Shaping a minibinder against an anti-sigma B factor antagonist

Our target is the anti-sigma B factor antagonist from Micromonospora: MSLALTSDGSAKLVTVSGEIDMSNAHLLTELVECVCHPPVPVVAVDLSAVRIFSAHGVSALLQAQHFAARAGATFLLRDPAPCVTYLLATAGALTNFPLSRAQAVRSARDRRPLTW

Our starting minibinder is: MSREEIEELFRQLFQVARNLRRPLEEAIRRGASREEIYFLATLYAEHLQGIGFAMQRYLRRLRQ

The predicted pose of the binder on its target:
């Protein structure tokens, strides 16, 4: 997993790539917590380059959302990869996260975990 | 996080656990394929482990 932080005006963008699993999901949460000091109006998490997304990612995103909300920031997901949207929908948590303009509509295309 | 925020987080985490448990139990009852049952069980087990990590992370704040 790789994490990158950039600023877009007054917003913070956390870009995640690779695999989110037990060994690294907490790092995403910690980075979001960190970028909320000092407070910012928007924290977005770009998940477009995520190739594998475990259920540990769901917990990490929920925790990150709570830290952003505590800081008064709007927490957004940007361009979640199909594997992310599939698992969030399966967990009943997809509607929990506001999405940016590029939110992929959950398509009728056949979606399966990439490894199976 | 405040006490109220921690309580809301765990409410959401346990709701996700129920959402993942339900399709697993249904698949077992239906006699679904080994692959489907393994996939659903893995999601459920991973989420429960994540709840355990969250409990450890936030327990100190509840004591104070």

Every structure here, and every verdict on whether binding rises, falls or holds, is computed rather than measured.

We begin with F39V+G50F+Y58S, and predicted binding goes down sharply. The model cannot place this variant reliably, so we reason from the starting complex. On the binder's second helix, F39 rests against target Y86, G50 lies close to target H56 and S59, and Y58 meets target Q63 and F67. Removing those aromatic rings could cost packing, and a new ring at 50 could crowd the target, but we cannot separate the effects.

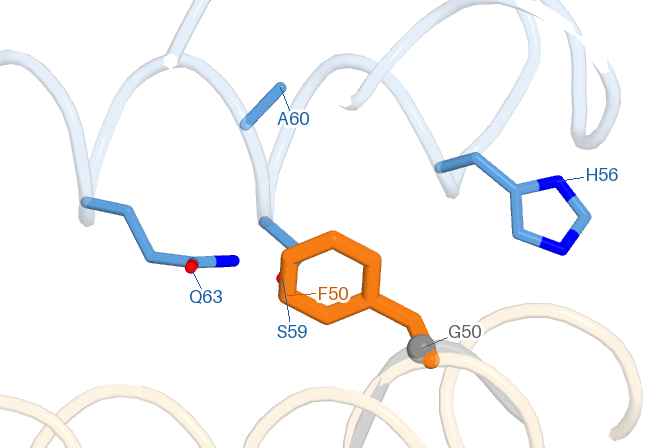
G50F, overlaid on the earlier pose near target H56, S59, A60 and Q63, with the old side chain gray, the new one orange and target residues blue. Dashes in these pictures mark polar contacts in a single prediction; some don't hold up in repeat predictions, and the text doesn't count them.

The modeled complex suggests that our next mutation, L40F, tightens binding. Leucine at this second-helix position has no lasting contact with the target, while phenylalanine just reaches target Y86 and T90. Binder F53 also settles against target H56. The larger ring plausibly extends the hydrophobic edge of the interface, and this becomes our working design.

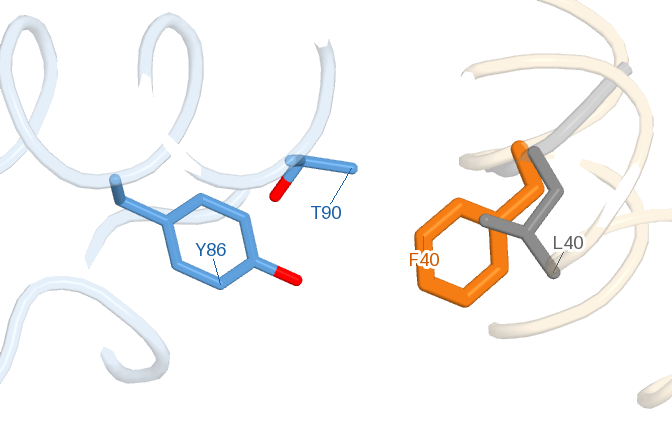
L40F beside target Y86 and T90.

Following L9T+F39D+E46H, the binder is predicted to bind far less tightly. No trustworthy complex emerges. In the working design, L9 on the first helix nestles among target L62, Q63 and H66, F39 covers target Y86, and E46 hydrogen-bonds to the backbone of target A55. Polar replacements seem poorly suited to the hydrophobic sites, though any of these mutations could be responsible.

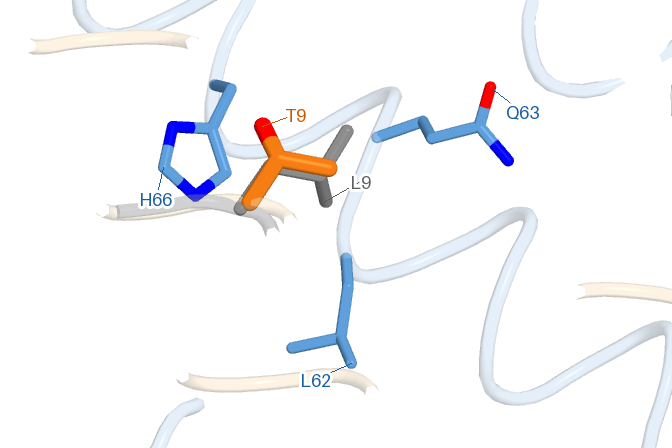
L9T, overlaid on the earlier pose near target L62, Q63 and H66.

Now S2N+V16A+R21K: predicted binding improves over the working design. Binder position 2 skims target R70 before and after, and position 21 stays out of the interface. On the first helix, V16 leans on target V58, whereas alanine only grazes V58 and A91. Binder H47 now meets that target valine, and E46 rests against target S54 and A55, although F53 leaves target H56. Perhaps the smaller side chain lets the second helix seat more closely, but none of the three is tested alone. All join L40F in the working design.

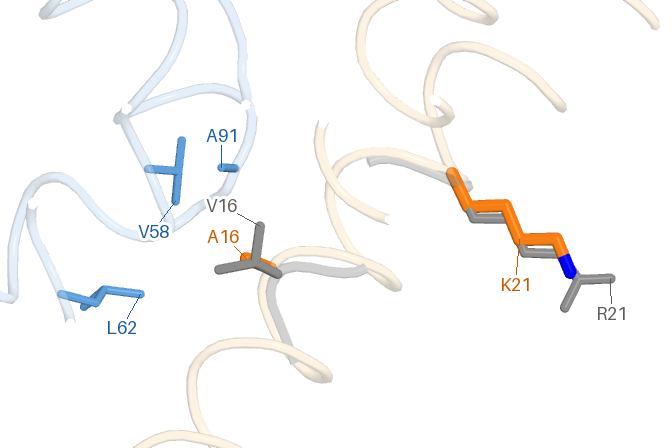
V16A and R21K, with target V58, L62 and A91.

After E8S+L13M+G50D, computed binding is much worse than that of the working design. Binder position 8 swaps packing for a hydrogen bond with target H66, methionine at 13 has a weaker hold on target S59 than leucine, and D50 hydrogen-bonds to target H56 and S59. Meanwhile, the packing that E46 and H47 just gained disappears, which may outweigh the new bonds.

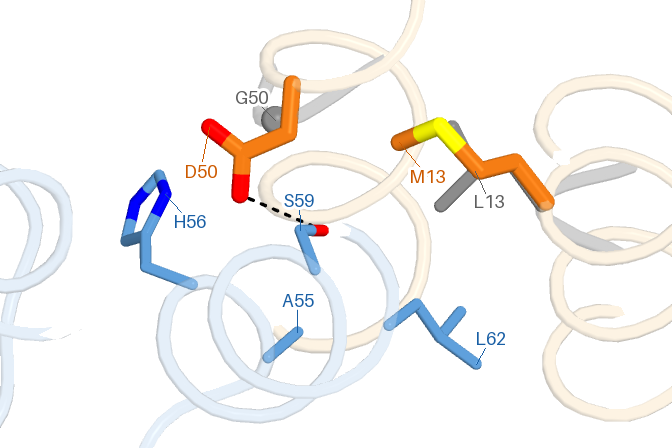
G50D and L13M, with target A55, H56, S59 and L62.

There is reason to expect that M55G makes binding neither stronger nor weaker. Neither residue at this second-helix position engages the target, which probably explains the tolerance, even though glycine generally destabilizes helices. We keep methionine.

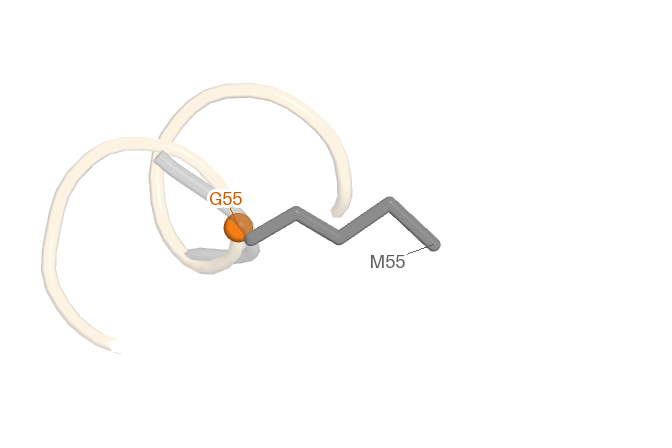
M55G, with no target residue close enough to draw.

With E5D+L43I+E46Q, predicted binding drops steeply. These look conservative: binder D5 keeps the salt bridge to target R70, I43 still touches target L87, and Q46 keeps the bond to target A55. Elsewhere, however, binder L9 and Q12 leave target L62, and Q12 loses its hydrogen bond to target H66. The shorter acid may shift the first helix, but the local contacts do not explain the loss.

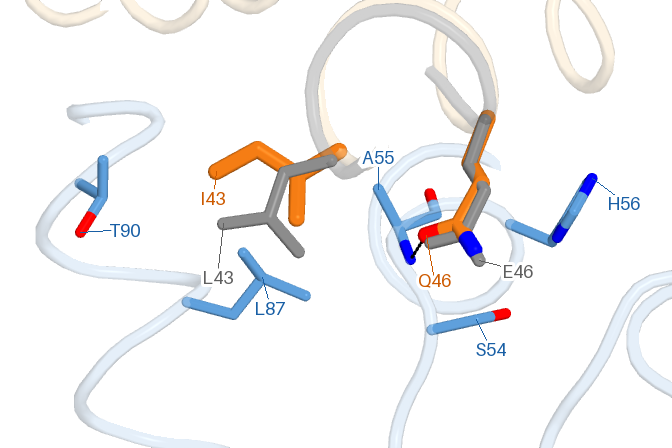
E46Q and L43I, with target S54, A55, H56, L87 and T90.

The model suggests that E8S+Q15S+F53T loosens binding considerably. Binder position 8 gives up target H66, and position 53 gives up target M22, a natural hydrophobic partner for phenylalanine. In return, S15 only brushes target A91, and binder R61 forms a salt bridge with target E33. That appears a poor trade for the lost packing.

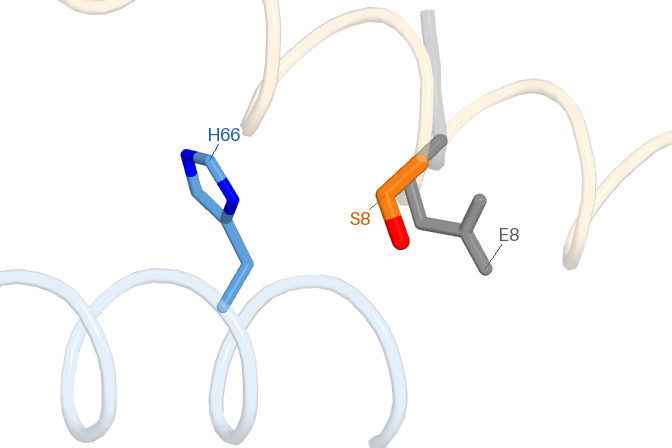
E8S beside target H66.

Following G50D on its own, we expect the binder to hold the target much less tightly. Where glycine hardly touches target H56 and S59, aspartate again hydrogen-bonds to both. But binder L9 and Q12 lose target L62, and L13 loses target S59. I read this as a tight spot where an added side chain displaces the first helix, and where burying a charge may also be costly. This mutation could by itself account for the earlier decline with E8S+L13M+G50D.

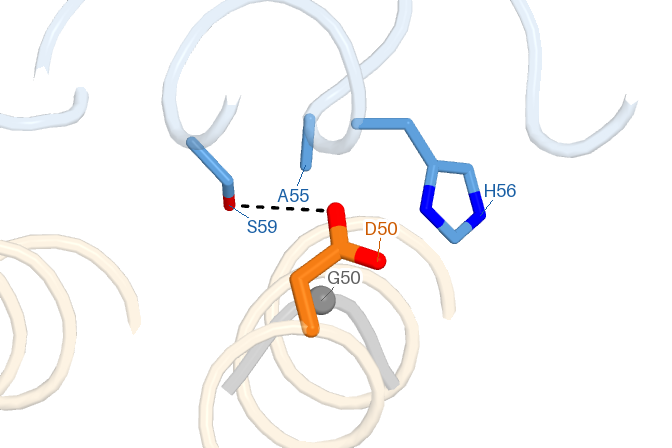
G50D, with target A55, H56 and S59.

Next, A16F+H47Y+Y58I: modeled binding deteriorates greatly. Binder F16 reaches target L62, G92, A93 and N96, and Y47 spreads from target V58 to S59 and L62. Yet I58 abandons target Q63 and F67, and binder L9 and Q12 lose target L62. The new rings may compete with existing packing, though removing the tyrosine at 58 could matter just as much.

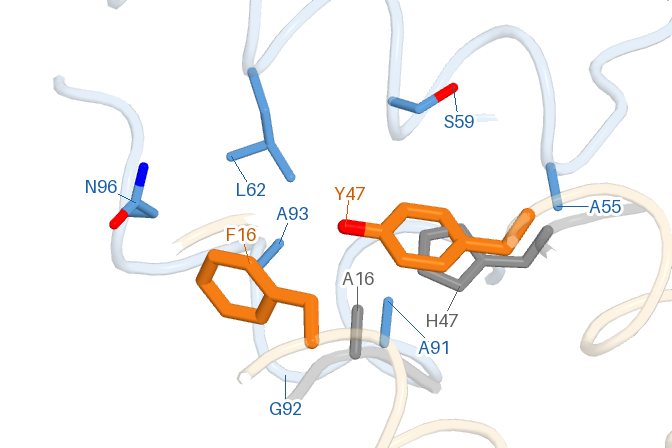
A16F and H47Y, with target A55, S59, L62, A91, G92, A93 and N96.

Predicted binding after L9T+N19H+Q49N is far below that of the working design. The variant finds no dependable placement. It alters binder N19, which hydrogen-bonds to the backbone of target A91, and shortens Q49, which bonds to target H56. Both variants carrying L9T lack a reliable complex, hinting that leucine matters there, but each has other mutations.

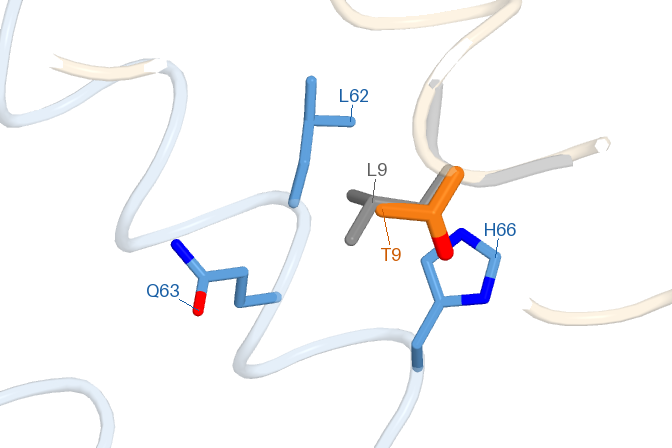
L9T, superimposed on the earlier pose beside target L62, Q63 and H66.

We have reason to expect that N2D+N19T+F39I makes binding much weaker. Binder T19 still touches target A91 but loses the backbone hydrogen bond, I39 no longer reaches target Y86, and D2 drifts from target R70. Binder R57 and Y58 also come off target F67. Asparagine's amide and phenylalanine's reach both seem useful, although this step isolates neither.

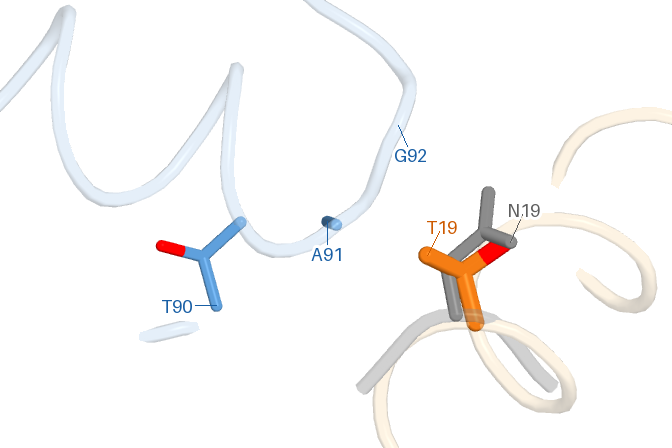
N19T, with target T90, A91 and G92.

For N19F+L43T+R57W, computed binding falls a long way. Binder F19 lies against target A91 and G92 without the hydrogen bond, and T43 has only a faint touch on target L87. W57 retains target F67 but loses arginine's salt bridge to target E33 and its bond to Q63. Aromatic bulk seems a poor substitute for these polar partnerships.

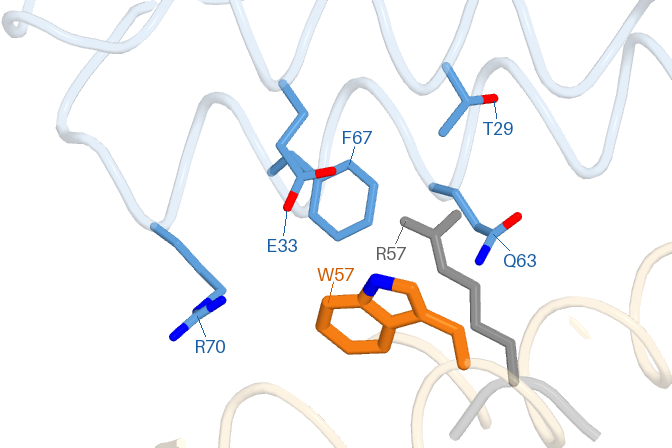
R57W, with target T29, E33, Q63, F67 and R70.

The modeled complex indicates that Y58K alone greatly loosens binding. Tyrosine hydrogen-bonds to target Q63 and lies against Q63 and F67, while lysine merely grazes F67. Binder M1 and E8 also lose target H66. A flexible, charged chain apparently cannot replace the ring that supports this end of the interface.

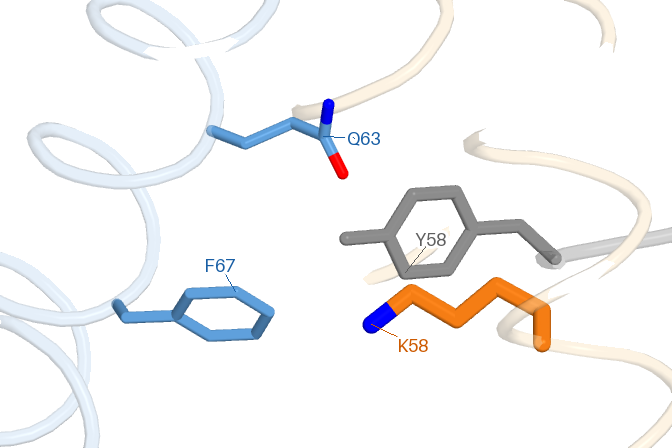
Y58K, with target Q63 and F67.

Following N2S+Q12E+G50D, the binder is expected to bind much less tightly. There is no credible complex to inspect. Binder N2 only skims target R70, whereas Q12 touches target L62 and bonds to H66. Since G50D is already damaging alone, we learn little about the other two mutations.

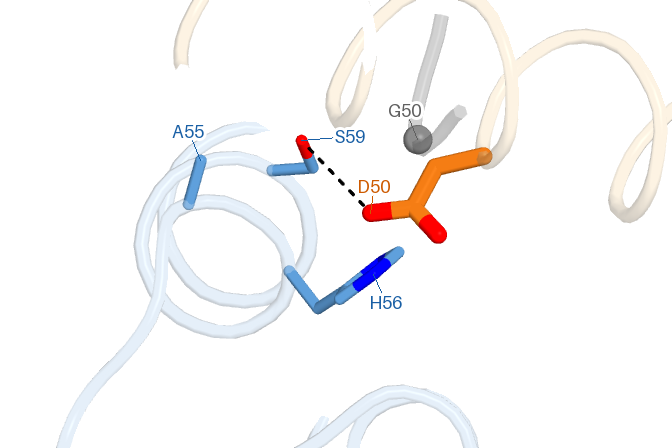
G50D near target A55, H56 and S59.

Now Y58F: predicted binding declines, though less severely than with lysine. The binder's ring keeps target F67 and reaches H66, but without the hydroxyl it loses the hydrogen bond to Q63. Binder M1 and E8 again leave target H66. Together, these substitutions suggest that ring and hydroxyl each contribute.

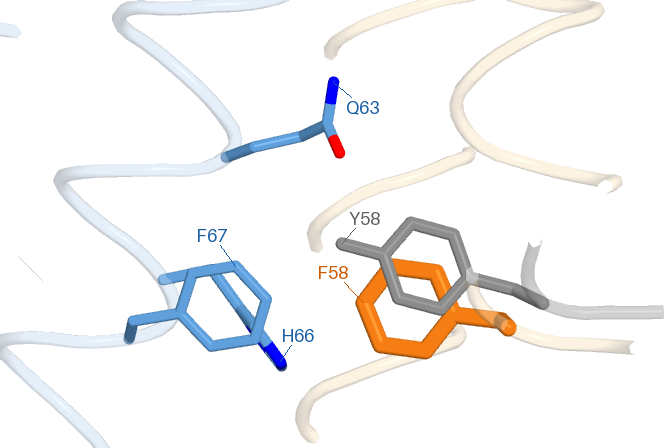
Y58F, with target Q63, H66 and F67.

With A54S, modeled binding is far worse than that of the working design. Alanine on the binder's second helix sits lightly against target S59 and Q63. Serine hydrogen-bonds to Q63, while binder Y58 loses both its bond and its packing there. The new hydroxyl seems to take the tyrosine's partner.

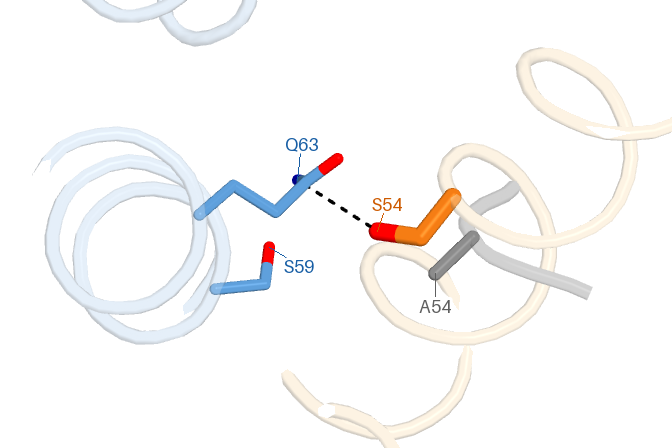
A54S, with target S59 and Q63.

Our best design therefore carries S2N+V16A+R21K+L40F and is predicted to bind far better than the start: MNREEIEELFRQLFQAARNLKRPLEEAIRRGASREEIYFFATLYAEHLQGIGFAMQRYLRRLRQ

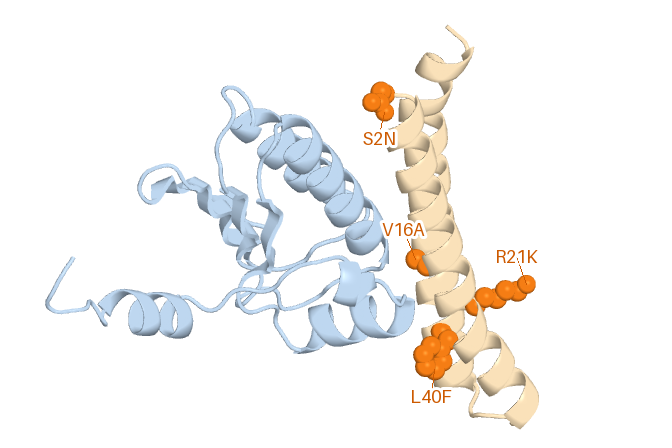
The final complex, with the target pale blue, the binder pale orange and side chains that differ from the start as orange spheres.

So what does this target want? The predictions favor hydrophobic side chains on its helices: binder L9 against target L62, L20 against T90 and A91, F39 and F40 near Y86, L43 against L87, and F53 against M22. Around these sit well-matched polar groups: binder E5 with target R70, Q12 with H66, N19 and E46 with the backbones of A91 and A55, Q49 with H56, and R57 with E33 and Q63. Most of these are inferred from contacts and combined mutations.

The single mutations speak more clearly. The predictions favor phenylalanine at binder position 40, tyrosine at 58, glycine at 50 and alanine at 54, and more tentatively a small residue at 16. They argue against crowding the close-fitting positions, trimming the aromatic contacts, or adding a hydrogen bond that displaces an interaction already in place.